Student: An arginine stands out among the acidic side chains of one helix in this site, which belongs to a DUF7344 domain-containing protein from Halorientalis.

The target sequence is: MTPREYESDGRGLDSTADPSFDRWLELLAHRDRRLVLSTLAENGDERIPVSVLSDEVARERGDDVNPEAVLIDLHHVHLPKLSREDIIEYDPEESLVTYRGHDGLERCLRAVQDAAAD

The starting nanobody is: QVQLQESGGGLVQAGGSLRLSCATSTHISSRDIMAWFRQAPGKEREFVAVLHVSSGYIDYANSVKNRFTISRDNAKNTVYLQMNSLKPEDTAVYYCAAGVRAGRLYKASGYDNWGQGTQVTVSS

Here is the predicted structure of the unmutated complex.
């Protein structure tokens, strides 16, 4: 494989822009994942409990949203998906998350949040 | 906006105990994140303890773990910091802080509301 295939589009982004963009769109396609990512990006590199994340997601979605149901979905669906993409370090036994981040994903997240502003 | 008022500071000998109180102007909501920070002269405010009300999550700075306990009394709209086995290095102005976002639990920049502080001085 040659670097030229990679650069033929004249991109100003890093070397993974094309495959990364599709992956980021997949990650950003769910409101709860966007809320989790926003919270994590603000938290920085400190560990944060999954229960705090579920509570924040429930709070942002509305007063009638059950944080325990959100917690279950975070553990079973959202956090594993984010961990597989190396966006977070997820410790299910301790129920802790550390944000690894990615500048490209965060730029996309801000753009999506601006478009969905509510 | 919630207003915070600390009390309970003072002079105490090493090995002694103090209990700080943080009275809030409104009910402590399930959404609230309450924290204690402290600031020694010439230093930045440093994290001491945090309580995330709705989840019940509590954490402490390593330097105070097992000596300090954060708690709350909703009936009195008050958060407490019980400080046992005090050391001279615990000497600082102690601040109560409140926020509603889960980001930056351990950083002063994550908190929008602050009390004026209460002085704790631990003599040898």
């Amino acid at each position: 494989m040659t670097p030229r295939e990679y650069e033929s589009d004249g991109r100003g982004l890093d070397s993974t822009a094309d495959p990364s963009f599709d992956r980021w769109l997949e990650l950003l396609a769910h409101r709860d994942r966007r809320l989790v990512l926003s919270t994590l990006a603000e938290n920085g590199d400190e560990r944060i409990p999954v229960s705090v994340l579920s509570d924040e997601v429930a709070r942002e979605r509305g007063d009638d949203v059950n944080p325990e149901a959100v917690l279950i979905d975070l553990h079973h669906v959202h956090l594993p998906k984010l961990s597989r993409e190396d966006i977070i370090e997820y410790d299910p036994e301790e129920s802790l998350v550390t944000y690894r981040g990615h500048d490209g994903l965060e730029r996309c997240l801000r753009a999506v949040q601006d478009a969905a502003a509510d | 906006q919630v207003q915070l008022q600390e009390s309970g500071g003072g002079l105490v000998q090493a090995g002694g105990s103090l209990r700080l109180s943080c009275a809030t102007s409104t009910h402590i909501s399930s959404r609230d994140i309450m924290a204690w920070f402290r600031q020694a002269p010439g230093k930045e405010r440093e994290f001491v303890a945090v309580l995330h009300v709705s989840s019940g999550y509590i954490d402490y700075a390593n330097s105070v773990k097992n000596r300090f306990t954060i708690s709350r009394d909703n009936a009195k709209n008050t958060v407490y910091l019980q400080m046992n086995s005090l050391k001279p290095e615990d000497t600082a102005v102690y601040y109560c802080a409140a926020g509603v976002r889960a980001g930056r639990l351990y950083k002063a920049s994550g908190y929008d509301n602050w009390g004026q502080g209460t002085q704790v001085t631990v003599s040898s």

How do they meet?

Tutor: That arginine is target R59, counting sequentially along each chain rather than by an antibody scheme. Binder R31 in CDR1 lies against it. CDR2 covers target P49, V52 and D55, while CDR3 reaches target E42, E46 and E56. All structures and binding effects here are computed estimates, untested by experiment.

Student: Is the Y57I variant a weaker or stronger partner for the target?

Tutor: Far weaker, by prediction. Binder Y57 in CDR2 rests on target P49 and V52, and with isoleucine no reliable binding arrangement emerges. A smaller, branched side chain probably cannot cover that nonpolar patch as a flat ring does.

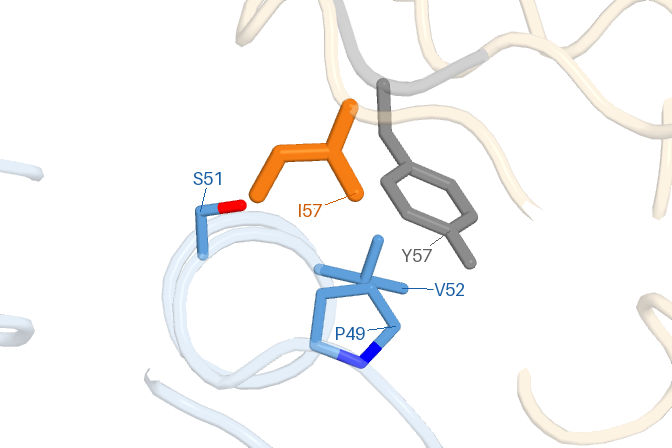
Y57I near target P49, S51 and V52, with the old side chain gray, the new one orange and target residues blue. Dashes in these pictures mark polar contacts in a single prediction; some don't hold up in repeat predictions, and the text doesn't count them.

Student: Does Y106V make the starting design a weaker binder?

Tutor: Yes, it is predicted to be much weaker. Binder Y106 in CDR3 leans on target E46, and the valine design cannot be placed with confidence. Valine may be too short to reach that target loop.

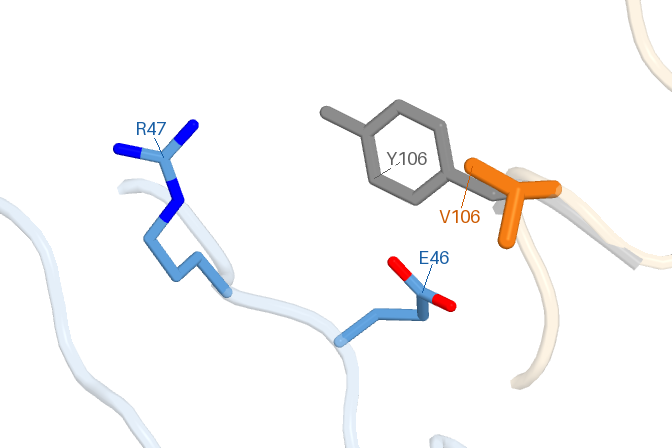
Y106V beside target E46 and R47.

Student: True or false: S54I+Y57R would boost affinity.

Tutor: False; predicted affinity drops sharply. In CDR2, binder S54 hydrogen-bonds to target D55 and Y57 covers the nonpolar patch. The changes remove that serine's hydroxyl and replace the ring with a charged side chain. The pose becomes uncertain, and either change could be responsible.

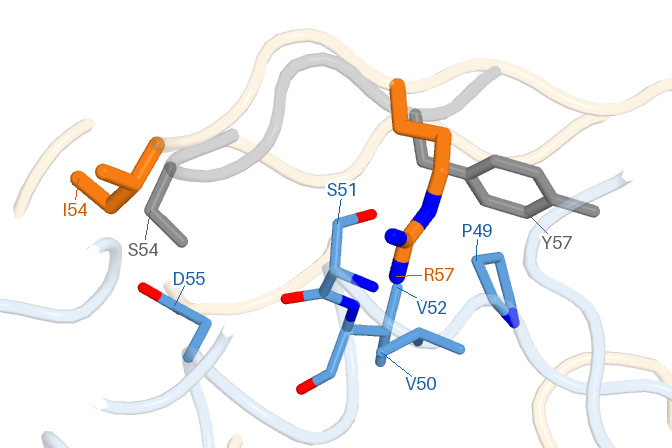
S54I+Y57R laid onto the earlier design's pose, with target P49, V50, S51, V52 and D55.

Student: Is G103D+R104S likely to gain or lose affinity?

Tutor: Likely to lose a great deal. In CDR3, G103 grazes target T39, E42 and N43, while R104 lies along E42 and hydrogen-bonds to its backbone. The variant finds no dependable fit. Adding an acid and removing a base near a glutamate could cause repulsion, though the two effects are not separated.

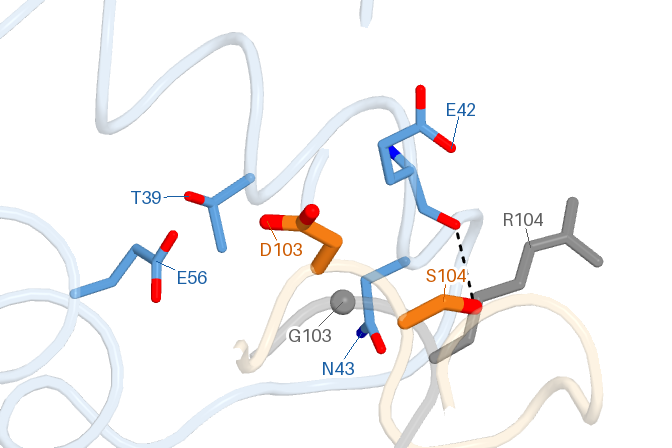
G103D+R104S with target T39, E42, N43 and E56.

Student: Does Y106F lose or gain affinity relative to the starting design?

Tutor: It gains predicted affinity and becomes the current lead. Binder F106 keeps the contact with target E46 and adds I48. Elsewhere, binder R101 forms a salt bridge with target E60, and the backbones of binder A102 and G103 hydrogen-bond to target N43. Keeping the ring without its hydroxyl seems to suit the nonpolar isoleucine and let CDR3 settle.

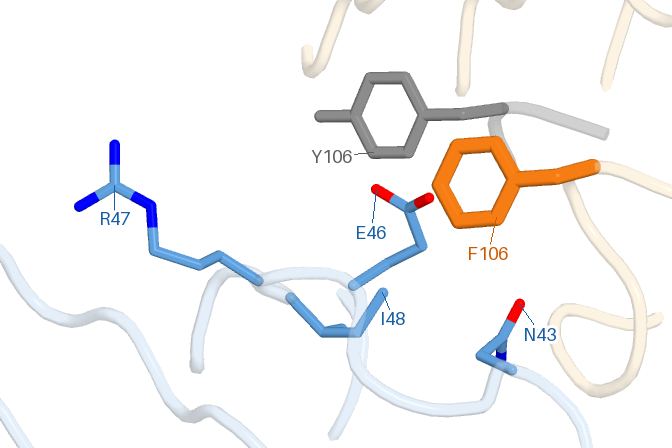
Y106F among target N43, E46, R47 and I48.

Student: Does adding G103S give a weaker or stronger partner?

Tutor: Apparently neither, as modeled, so glycine stays. Binder S103 rests against target E42 in place of glycine's backbone bond to N43, and binder R104 gains a salt bridge with E42. The gains and losses may cancel.

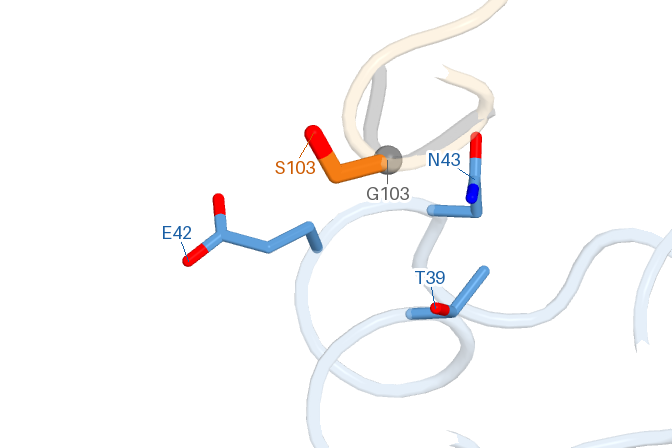
G103S near target T39, E42 and N43.

Student: Would R31Y weaken binding?

Tutor: Yes, weaker binding is predicted. Binder R31 sits near the like charge of target R59, whereas tyrosine makes no lasting contact. Binder D32 and D59 gain salt bridges with target R59 and R47 respectively, but binder Y57 trades target V52 for L96, and binder A102 loses its bond to target N43. The interface seems to shift, at a cost that outweighs any relief from repulsion.

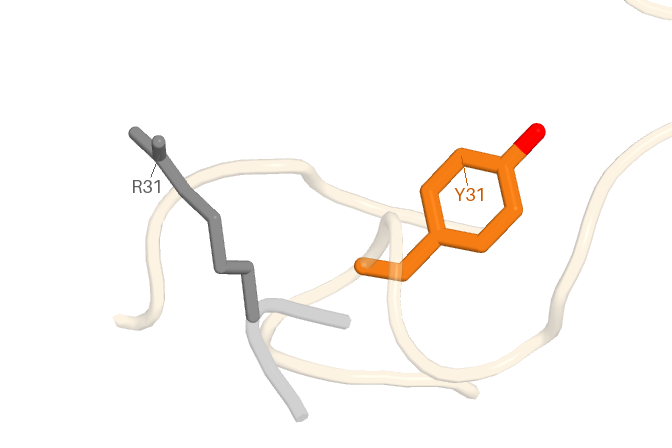
R31Y, with the old binder laid onto the new pose and no target residue close enough to draw.

Student: True or false: A102P would raise affinity.

Tutor: False; computed affinity falls steeply. Binder A102 in CDR3 nestles against target E56, and its backbone hydrogen-bonds to both N43 and E56. With proline, no convincing complex forms. Proline lacks an amide hydrogen and restricts the backbone, which plausibly disrupts that bonding.

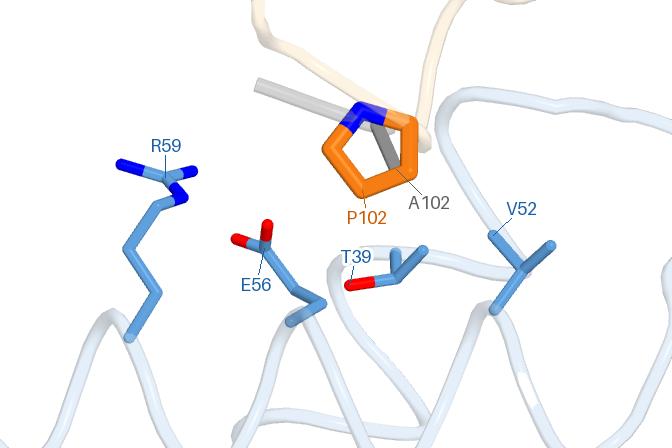
A102P with target T39, V52, E56 and R59.

Student: Assess whether L105I is likely to gain or lose affinity.

Tutor: Likely to lose it. Binder L105 in CDR3 makes a backbone hydrogen bond to target N43, whereas isoleucine only brushes N43, P49 and V52. Binder R101 also loses its bridge to target E60, and binder S55 its contact with target S51. Branching next to the backbone may distort the loop.

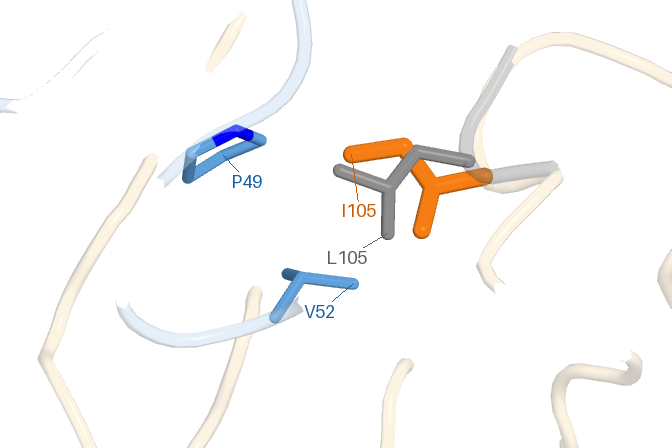
L105I near target P49 and V52, with the old binder laid onto the new pose.

Student: Does R101L lose or gain against the current lead?

Tutor: It loses heavily in predicted affinity. Binder R101 in CDR3 lies against target R59, despite their like charges, and pairs with target E60. The leucine design has no trustworthy pose, perhaps because leucine offers nothing polar to that acid.

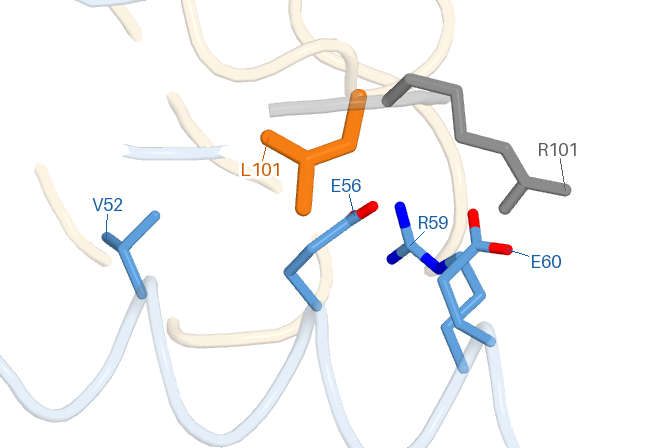
R101L with target V52, E56, R59 and E60.

Student: Is Y57F+V100T a weaker or stronger partner?

Tutor: Stronger, the prediction suggests, and both changes join Y106F in the current lead. Binder F57 still covers target P49 and V52, and T100 in CDR3 keeps valine's backbone bond to target R59. The charge of binder R101 no longer sits close to R59. Less repulsion or a less polar ring might help, but neither change can be credited alone.

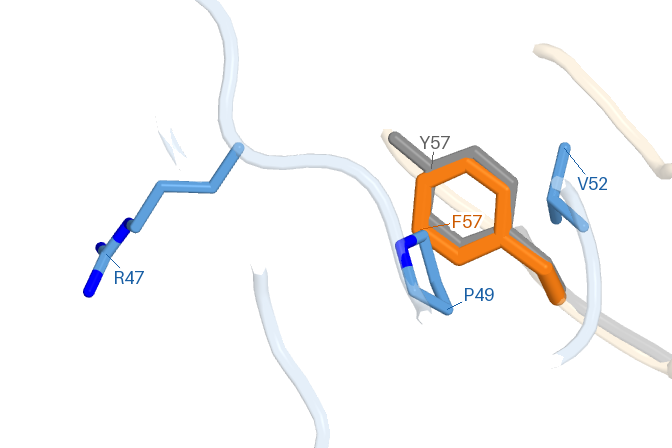
Y57F beside target R47, P49 and V52.

Student: Does R31N+R104Y make this a weaker binder?

Tutor: Yes, far weaker in the model. In the current lead, binder R31 lies against target R59 and forms a salt bridge with target D63; asparagine merely skims R59. Binder Y104 stays against target E42 and adds a hydrogen bond to it, while binder R101 loses a bridge to target E56. Removing two positive charges probably suits this acidic surface poorly, though their shares are unknown.

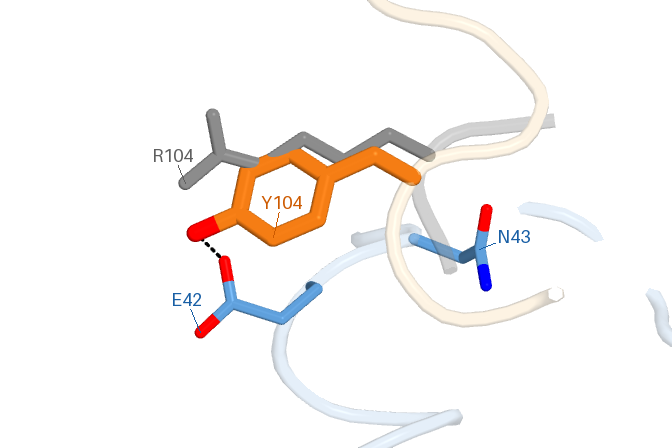
R104Y beside target E42 and N43.

Student: True or false: F57W would boost affinity.

Tutor: True, predicted affinity rises, and W57 is carried forward. It covers the same target residues, P49 and V52, while binder S55 loses its contact with target S51. The broader ring may cover the patch more fully, but the contacts alone do not explain the gain.

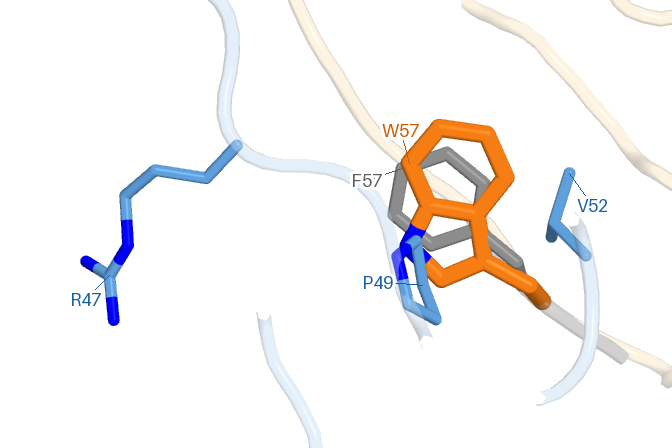
F57W with target R47, P49 and V52.

Student: Is D32Y+S54A likely to gain or lose affinity?

Tutor: Likely to gain, and both enter the current lead. Binder D32 in CDR1 has no stable contact, and tyrosine only grazes target R59. Binder A54 gives up serine's hydrogen bond to target D55, lightly touching D55 and R59, but binder H52 now hydrogen-bonds to D55. That replacement, and one less acid facing an acidic target, may help; which change matters is unresolved.

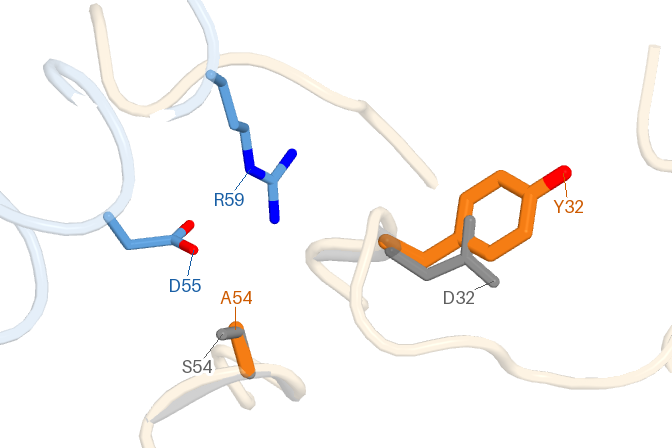
D32Y+S54A near target D55 and R59.

Student: Does G103D+F106M lose or gain relative to the current lead?

Tutor: It is predicted to lose a lot of affinity. Binder M106 keeps target E46 but loses I48. Binder D103 presses against target E42, which glycine only skims, and binder R104 gains a salt bridge with E42. Either the missing ring or the neighboring acids could account for the loss.

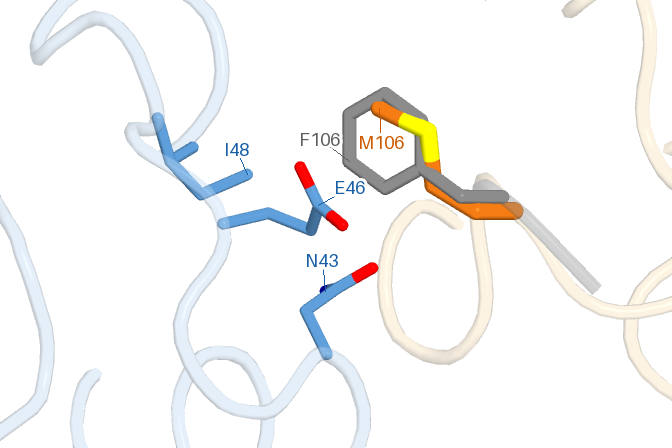
F106M with target N43, E46 and I48.

Student: Is R101H a weaker or stronger partner?

Tutor: Apparently neither, by prediction, so arginine stays. Binder H101 replaces the salt bridge to target E60 with hydrogen bonds to E56 and E60. Set beside the leucine result, this suggests that polar bonding matters here more than arginine itself.

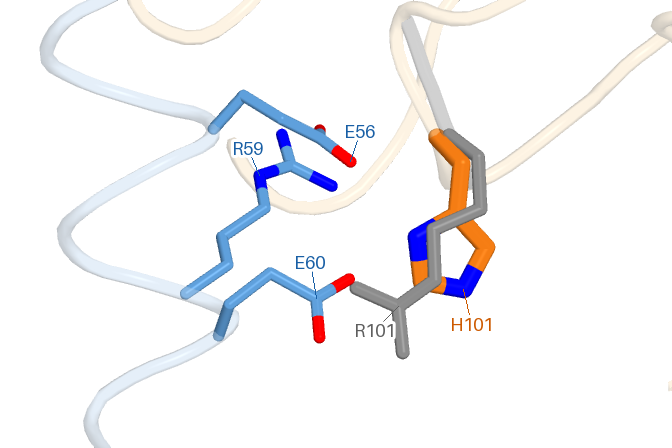
R101H near target E56, R59 and E60.

Student: Which design comes out best overall?

Tutor: The one carrying D32Y+S54A+Y57W+V100T+Y106F. It is predicted to bind far better than the start, with a confidently modeled interface.

Its sequence is: QVQLQESGGGLVQAGGSLRLSCATSTHISSRYIMAWFRQAPGKEREFVAVLHVASGWIDYANSVKNRFTISRDNAKNTVYLQMNSLKPEDTAVYYCAAGTRAGRLFKASGYDNWGQGTQVTVSS

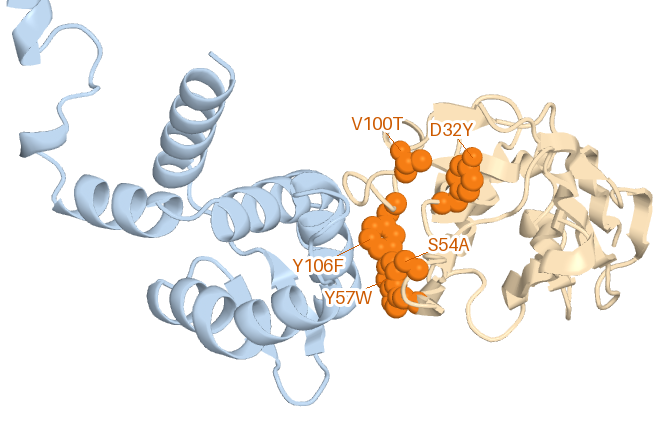
The whole final complex, with the target pale blue, the binder pale orange and side chains that differ from the start as orange spheres.

Student: What does this target want from a binder?

Tutor: The predictions favor two aromatic anchors. One is binder position 57 over target P49 and V52, where tryptophan does best of those tried. The other is position 106 against target E46 and I48, where phenylalanine does best.

They also favor a polar partner for target E60 at binder position 101, either arginine or histidine, and a CDR3 shape that lets the backbones of A102, R104 and L105 bond to target N43. Target R59 is held by the backbones of binder S30, R31 and T100. Binder position 54 can be alanine, at least alongside Y32 and with H52 bonding to target D55.

They disfavor replacing either anchor with an aliphatic side chain, and placing proline at binder position 102, isoleucine at 105, leucine at 101 or tyrosine at 31. Adding aspartate at binder position 103 or replacing R104 also looks risky, although those changes appear only in combinations.